Side-chain replacements in a minibinder against a DUF4352 protein

The target is a DUF4352 domain-containing protein from Nonomuraea.

Target sequence: MSVTVNQLVAAATPASDLLKPKAGAKLVAVQVTLVNTSQAVYGDAPSNGAWLIDTQGQQYRSSVHGVREGQSFGGSATINAGDSRKGMIVFEVPEGAVPAKFQFALDSGYAEQKGEWALS

Starting binder sequence: GPWEVESTEEPTAVIVYDPEGNEPPIPLELASPRQARLFVRYFRRNAHLARTDEGAQALHKAFYRALKRRAERRLARR

Structure prediction before any mutation:
């Protein structure tokens, strides 16, 4: 499995009026491309394995918020061998937080190898 | 005390959390509303194993791996 961070959306737009960030919070989205480089079908909920780290060292797990800038992976991303999937992983963070790093592990976070990407 | 699980407004997602507030809650996405409901029942039945953050995640890990094995067997049968 190959993992690419395509872009950071530092101030993402909530997709729903019903599920907005808390007062004093904002949405940050990280666009990720997963390429299945194996010969077996890959199934996962990729947001379960993602973390955002801000410049102050605070860690945030992904949130279930949607954003207008792109679709999330959802709970059932299925990627055939040789295929790819692009999606947003969304985080609810304090408005003053500045994203610094994105961490990701396959298998809903249970793979032993973690990737880390600089965002700033 | 043992960690708890709640449904969310998103029917495919749940939150597992420490009722004492010592650790941040963990949102988890499941493949369907049915799997989310099954996970809630499974978690509660096994809550005595979820006394820490690591224990709660171990329950989700076991659930995830069981679903993955079932999916693999289904593909092998065609």
């Amino acid at each position: 499995m190959s993992v690419t961070v395509n872009q950071l959306v530092a101030a993402a737009t909530p997709a729903s009026d019903l599920l907005k960030p808390k007062a004093g919070a904002k949405l940050v989205a990280v666009q990720v491309t997963l390429v299945n480089t194996s010969q077996a079908v890959y199934g996962d909920a990729p947001s379960n394995g993602a973390w955002l780290i801000d410049t102050q060292g605070q860690q945030y797990r992904s949130s279930v918020h949607g954003v207008r800038e792109g679709q999330s992976f959802g709970g059932s991303a299925t990627i055939n061998a040789g295929d790819s999937r692009k999606g947003m992983i969304v985080f609810e963070v304090p408005e003053g937080a500045v994203p610094a790093k994105f961490q990701f592990a396959l298998d809903s976070g249970y793979a032993e190898q973690k990737g880390e990407w600089a965002l700033s | 005390g043992p960690w708890e699980v709640e449904s969310t407004e998103e029917p495919t997602a749940v939150i597992v959390y420490d009722p004492e507030g010592n650790e941040p809650p963990i949102p988890l996405e499941l493949a369907s509303p049915r799997q989310a409901r099954l996970f809630v029942r499974y978690f509660r039945r096994n809550a005595h194993l979820a006394r820490t953050d690591e224990g709660a995640q171990a329950l989700h890990k076991a659930f995830y791996r069981a679903l993955k094995r079932r999916a693999e067997r289904r593909l092998a049968r065609r």

All structures and outcomes here are computed predictions rather than measurements, so real binding may differ.

Q: The starting binder is the first template, meaning the best design so far. How does it respond to L30K in a loop and K61N in helix 2?

A: The candidate scores far below the template. Binder K61 lies against target Y110 in the template, while L30 only grazes target G75. The shorter asparagine may lose that packing, but the candidate cannot be placed reliably on the target, and neither replacement can be singled out.

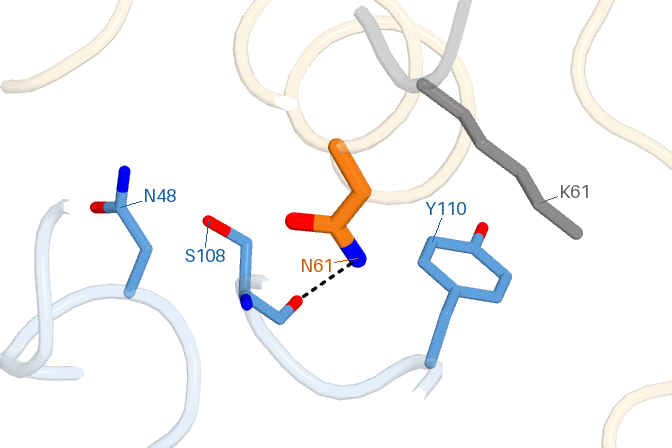
K61N near target N48, S108 and Y110, with the old side chain gray, the new one orange and target residues blue. The close-ups each come from a single predicted structure, whose polar contacts are dashed; a bond that most other predictions lack is treated as absent in the text.

Q: What happens with the loop replacement A31I together with K61Q?

A: This pair is predicted to be very damaging. Binder A31 sits at the edge of target G75 and S76. A branched side chain might crowd that loop, or glutamine might suit target Y110 less well than lysine, but the binding arrangement is too uncertain to tell.

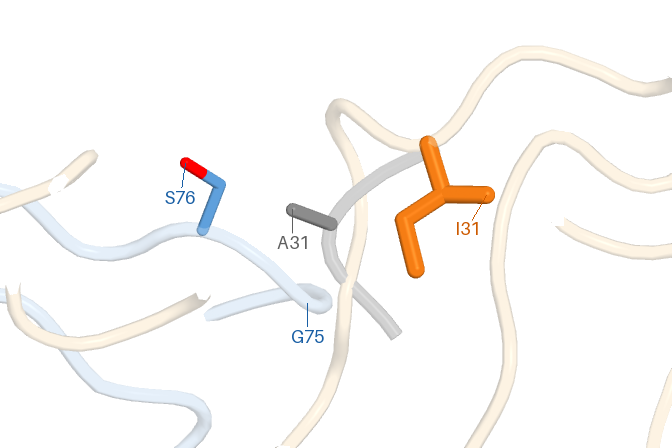
A31I, overlaid on the template's pose, beside target G75 and S76.

Q: How does the binder fare with L28M in strand 3 and K68L in helix 2?

A: It comes out far behind in the prediction, with no dependable placement. Binder L28 only brushes target N48, whereas K68 forms a salt bridge with target D107. Uncharged leucine cannot make that bridge, a plausible cost, though L28M may contribute.

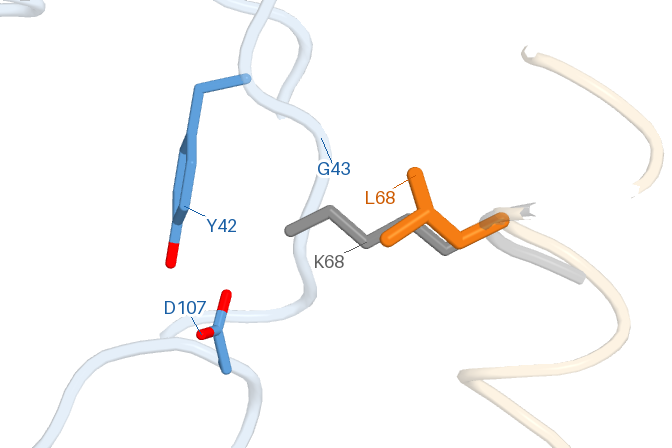
K68L, overlaid on the template's pose, with target Y42, G43 and D107.

Q: What is the effect of A13I in strand 2 combined with Y64K in helix 2?

A: The candidate scores far below the template. In the template, binder A13 rests on target V64, and binder Y64 hydrogen bonds to target D107 and the G43 backbone while packing against D107 and S108. Losing the ring and hydroxyl could undo much of this, and isoleucine may be too bulky, but the new contacts cannot be modelled with confidence.

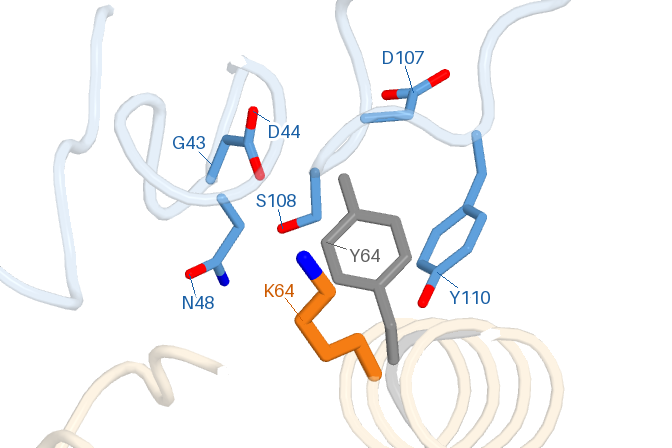
Y64K, overlaid on the template's pose, with target G43, D44, D107 and S108.

Q: What does Q57R, in helix 2, do on its own?

A: It comes out behind in the prediction. Binder Q57 hydrogen bonds to target R61, and arginine puts a positive charge beside that positive residue instead. Repulsion probably explains the result, since the backbone hydrogen bond to target Y110 survives and binder E29 even gains one to the target G75 backbone.

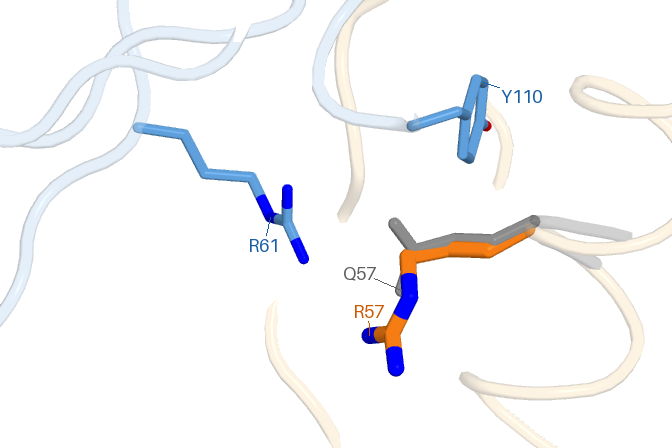
Q57R with target R61 and Y110.

Q: How do E29F in strand 3 and H60Y in helix 2 perform together?

A: They are predicted to be very damaging, and the binder's position becomes uncertain. In the template, binder E29 makes a backbone hydrogen bond to target N48 and lies against target V64, while binder H60 both packs against and hydrogen bonds to target Y110. Either larger ring might fit poorly.

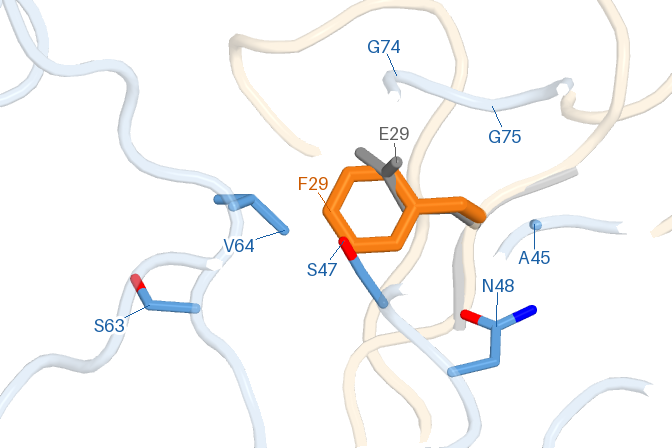
E29F among target S47, N48, V64 and G75.

Q: What follows from E29D, which keeps the charge on a shorter side chain?

A: The candidate scores below the template. Binder D29 retains the backbone hydrogen bond to target N48 and adds a hydrogen bond to target S47, but no longer reaches target V64. The new bond apparently does not make up for the lost packing.

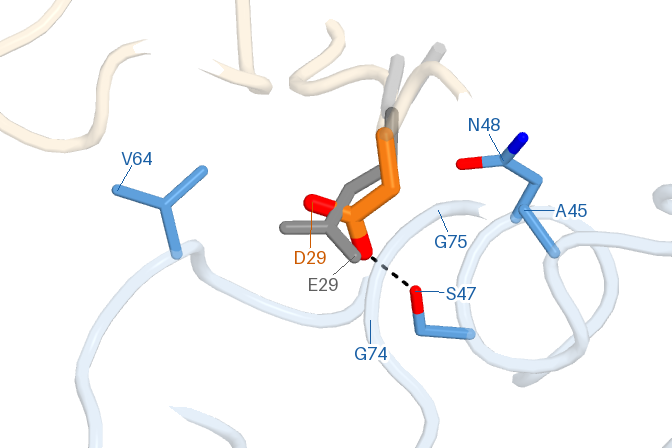
E29D with target S47, N48 and V64.

Q: What follows from E29Q, which keeps the length without the charge?

A: The candidate scores above the template and takes its place. Binder Q29 holds the backbone hydrogen bond to target N48 and shifts its packing from target V64 to G75. Elsewhere, binder Y64 loses its bond to the target G43 backbone, and binder L75 leaves target V41. The contacts alone do not explain the gain, though a neutral amide may suit this uncharged patch better.

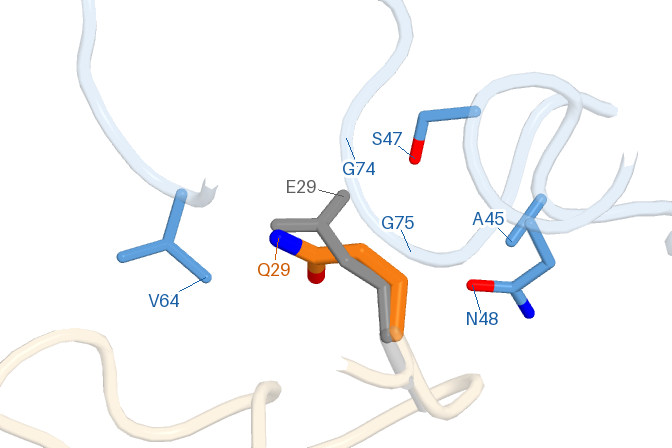
E29Q with target N48, V64, G74 and G75.

Q: With Q29 carried forward, how do L28I and K68L fare?

A: They come out behind in the prediction. Binder residue 28 still only brushes target N48, and L68 trades the salt bridge with target D107 for a faint contact with G43. The lost bridge is the likelier cause, seemingly outweighing the renewed contacts of binder E10, Y64 and L75 with target V64, G43 and V41, respectively.

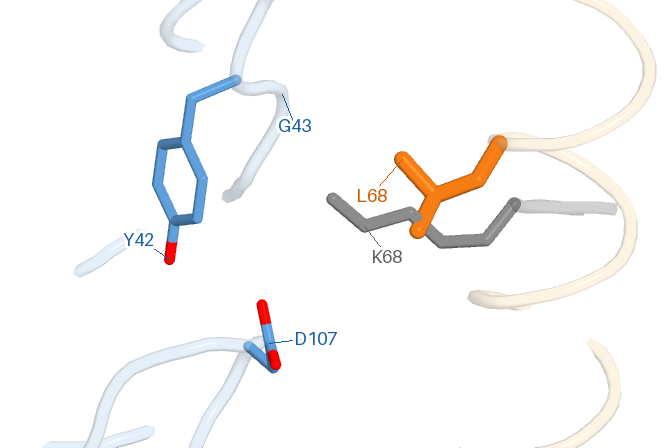
K68L with target Y42, G43 and D107.

Q: What results from pairing A31I with R65K in helix 2?

A: The pair is predicted to be very damaging. Binder I31 presses against target S76, which alanine only grazes, and neither side chain at binder position 65 has a lasting target contact. Both candidates with I31 do poorly, suggesting that bulk is unwelcome there, although neither tests it alone.

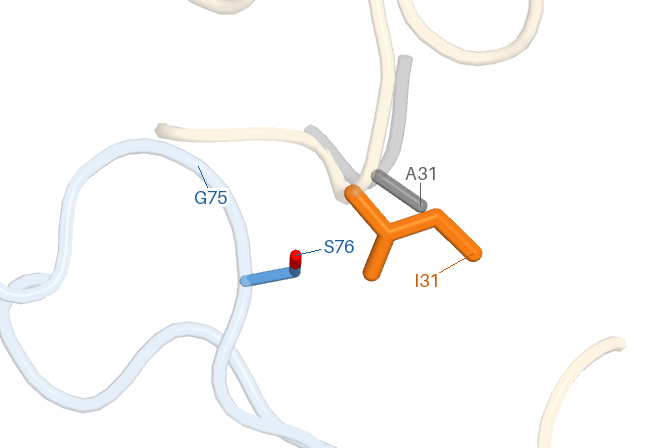
A31I beside target G75 and S76.

Q: How does the binder respond to E10V in a loop and D53E in helix 2?

A: It comes out ahead in the prediction, and both replacements enter the template. Neither old residue holds a consistent contact at this stage. Binder V10 now makes a hydrophobic contact with target V64, and binder E53, one carbon longer than aspartate, reaches target R61 to form a salt bridge. Either or both could account for the gain.

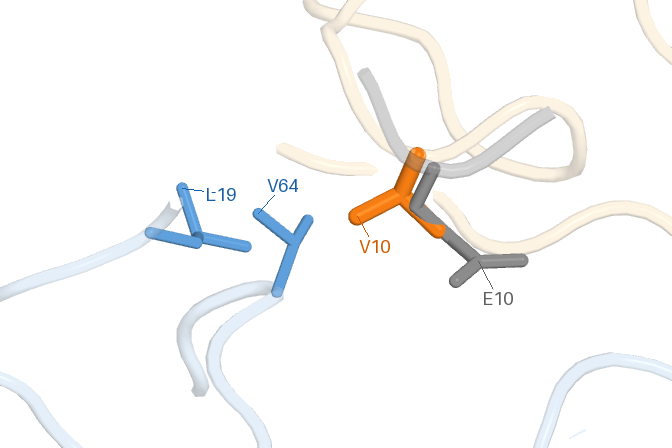
E10V with target L19 and V64.

Q: What do L28P and K68I do to this template?

A: The candidate scores far below it and has no trustworthy position on the target. Proline could distort binder strand 3 right beside the backbone hydrogen bond to target N48, and isoleucine cannot replace the lysine's salt bridge to target D107.

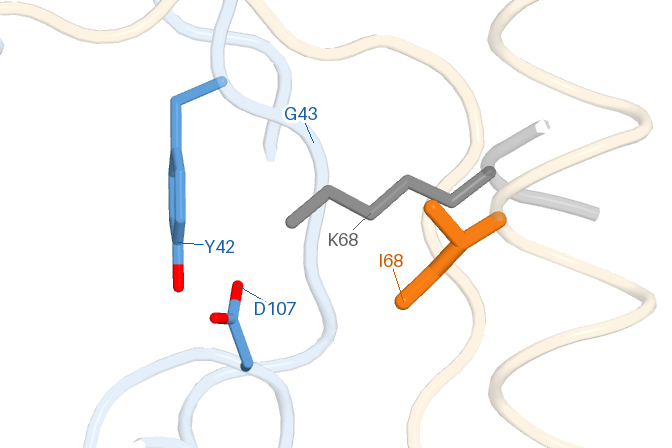
K68I, overlaid on the template's pose, with target Y42, G43 and D107.

Q: Where does a candidate with V10N and Q57A stand?

A: It comes out far behind in the prediction. Binder N10 exchanges packing against target V64 for a hydrogen bond to its backbone, while binder A57 keeps the backbone bond to target Y110. The lost hydrophobic contact may matter, as may alanine's inability to bond to target R61, which Q57 does in some models.

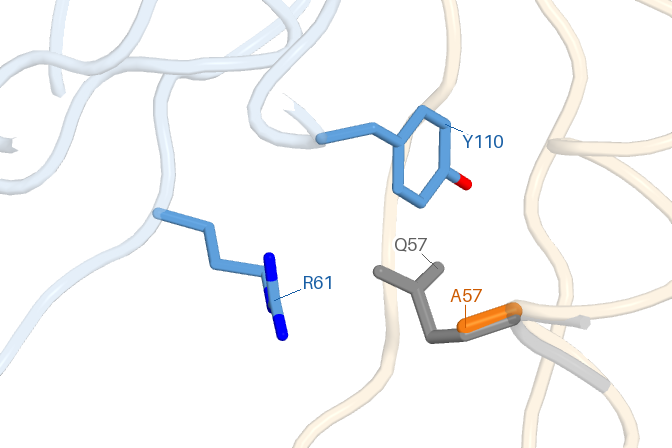
Q57A with target R61 and Y110.

Q: What is the effect of S7A, in strand 1?

A: It is predicted to be tolerated, scoring about level with the template, which keeps S7. Neither serine nor alanine engages the target consistently, so the hydroxyl probably matters little to the interface.

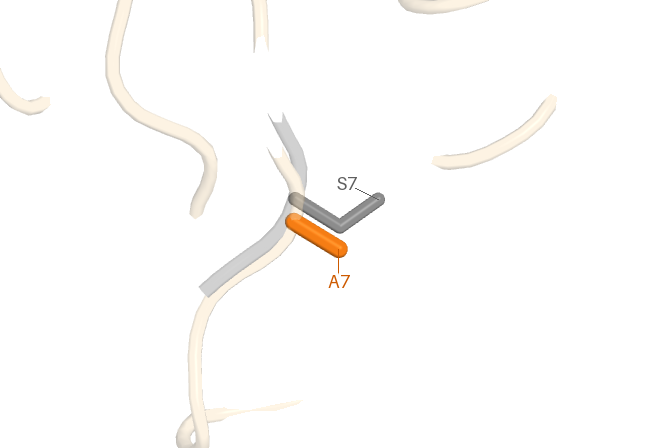
S7A, with no target residue near enough to draw.

Q: How do the neighboring replacements Q29S and L30Y fare?

A: Together they score far below the template. Binder S29 keeps the backbone hydrogen bond to target N48 but loses glutamine's packing, which in this template is against target G74. Binder Y30, like leucine, only skims target G75. As with D29, a short side chain may be at fault, though the tyrosine could share the blame.

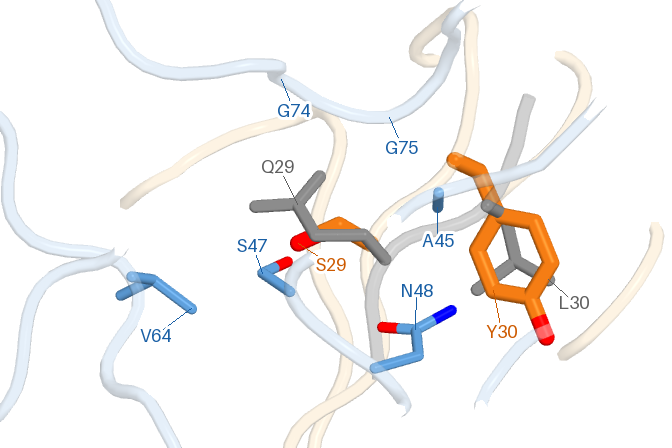
Q29S and L30Y with target N48, V64, G74 and G75.

Q: What happens with R65Y and L75R, both in helix 2?

A: The pair is predicted to be advantageous and is carried forward. Where binder R65 only grazes target Y110, Y65 packs against target Y110 and D107 and hydrogen bonds to D107. Binder R75 lies against target V41, which leucine does not reliably reach, and binder Y64 gains packing with target D44. The new tyrosine's ring and hydroxyl seem well matched to this aromatic and acidic patch, but the credit cannot be divided.

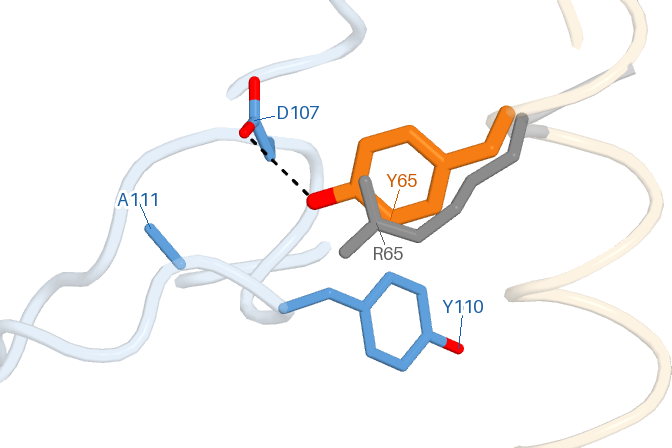
R65Y with target D107, Y110 and A111.

Q: How does the template respond to A31G and R75K?

A: The candidate comes out behind in the prediction. Binder G31 keeps the faint contacts with target G75 and S76, while binder K75 hardly reaches target V41. Reduced packing there, or a looser loop with glycine, could be responsible.

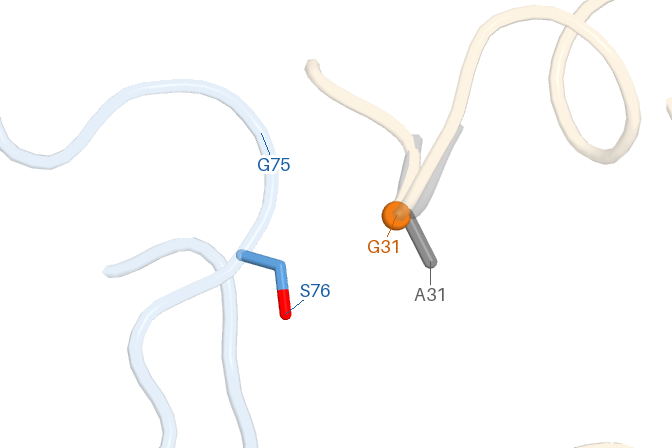
A31G beside target G75 and S76.

Q: What do I26Q and L28Q, both in strand 3, bring?

A: They are predicted to be very damaging. Binder Q26 still lies against target R61 and Q28 still brushes target N48, but binder Q57 loses its hydrogen bond to target R61. These modest changes do not fully explain so large a drop; the strand may need hydrophobic side chains to stay in position.

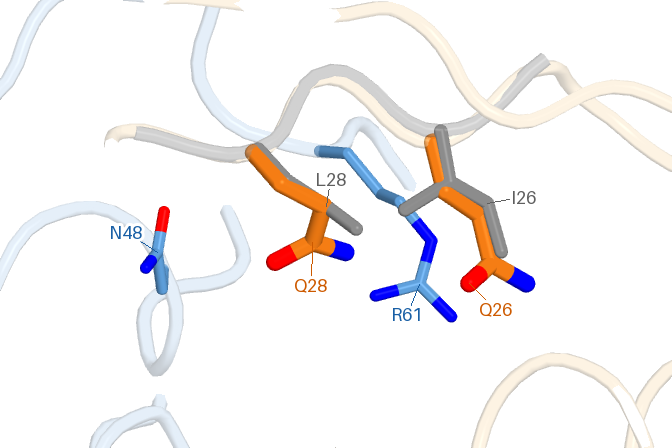
I26Q and L28Q with target N48 and R61.

The best design overall carries E10V, E29Q, D53E, R65Y and L75R. It scores far above the starting binder, and its interface is predicted with confidence.

Final binder sequence: GPWEVESTEVPTAVIVYDPEGNEPPIPLQLASPRQARLFVRYFRRNAHLARTEEGAQALHKAFYYALKRRAERRRARR

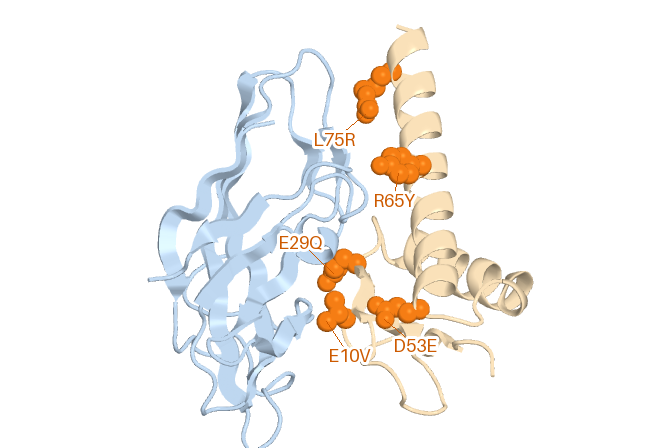
The final complex, with the target pale blue, the binder pale orange and side chains that differ from the start as orange spheres.

The predictions favor a binder whose helix 2 covers target D107 and Y110. Binder tyrosines at 64 and 65 offer packing and hydrogen bonds, K68 pairs with target D107, and binder H60 and K61 lie against target Y110. Farther along, a long arginine at binder position 75 reaches target V41. Target R61 is best met by binder E53 for charge, Q57 for a hydrogen bond and I26 for packing. Small hydrophobic side chains at binder positions 10 and 13 suit target V64, and glutamine is the preferred residue tried at position 29, which makes a backbone hydrogen bond to target N48.

The predictions disfavor a positive charge at binder position 57 and an acid at 29, especially a short one. With less certainty, because the replacements come in pairs, they also disfavor giving up K61, Y64 or K68, adding bulk at 31, and putting proline at 28 or polar residues at 10, 26 and 28.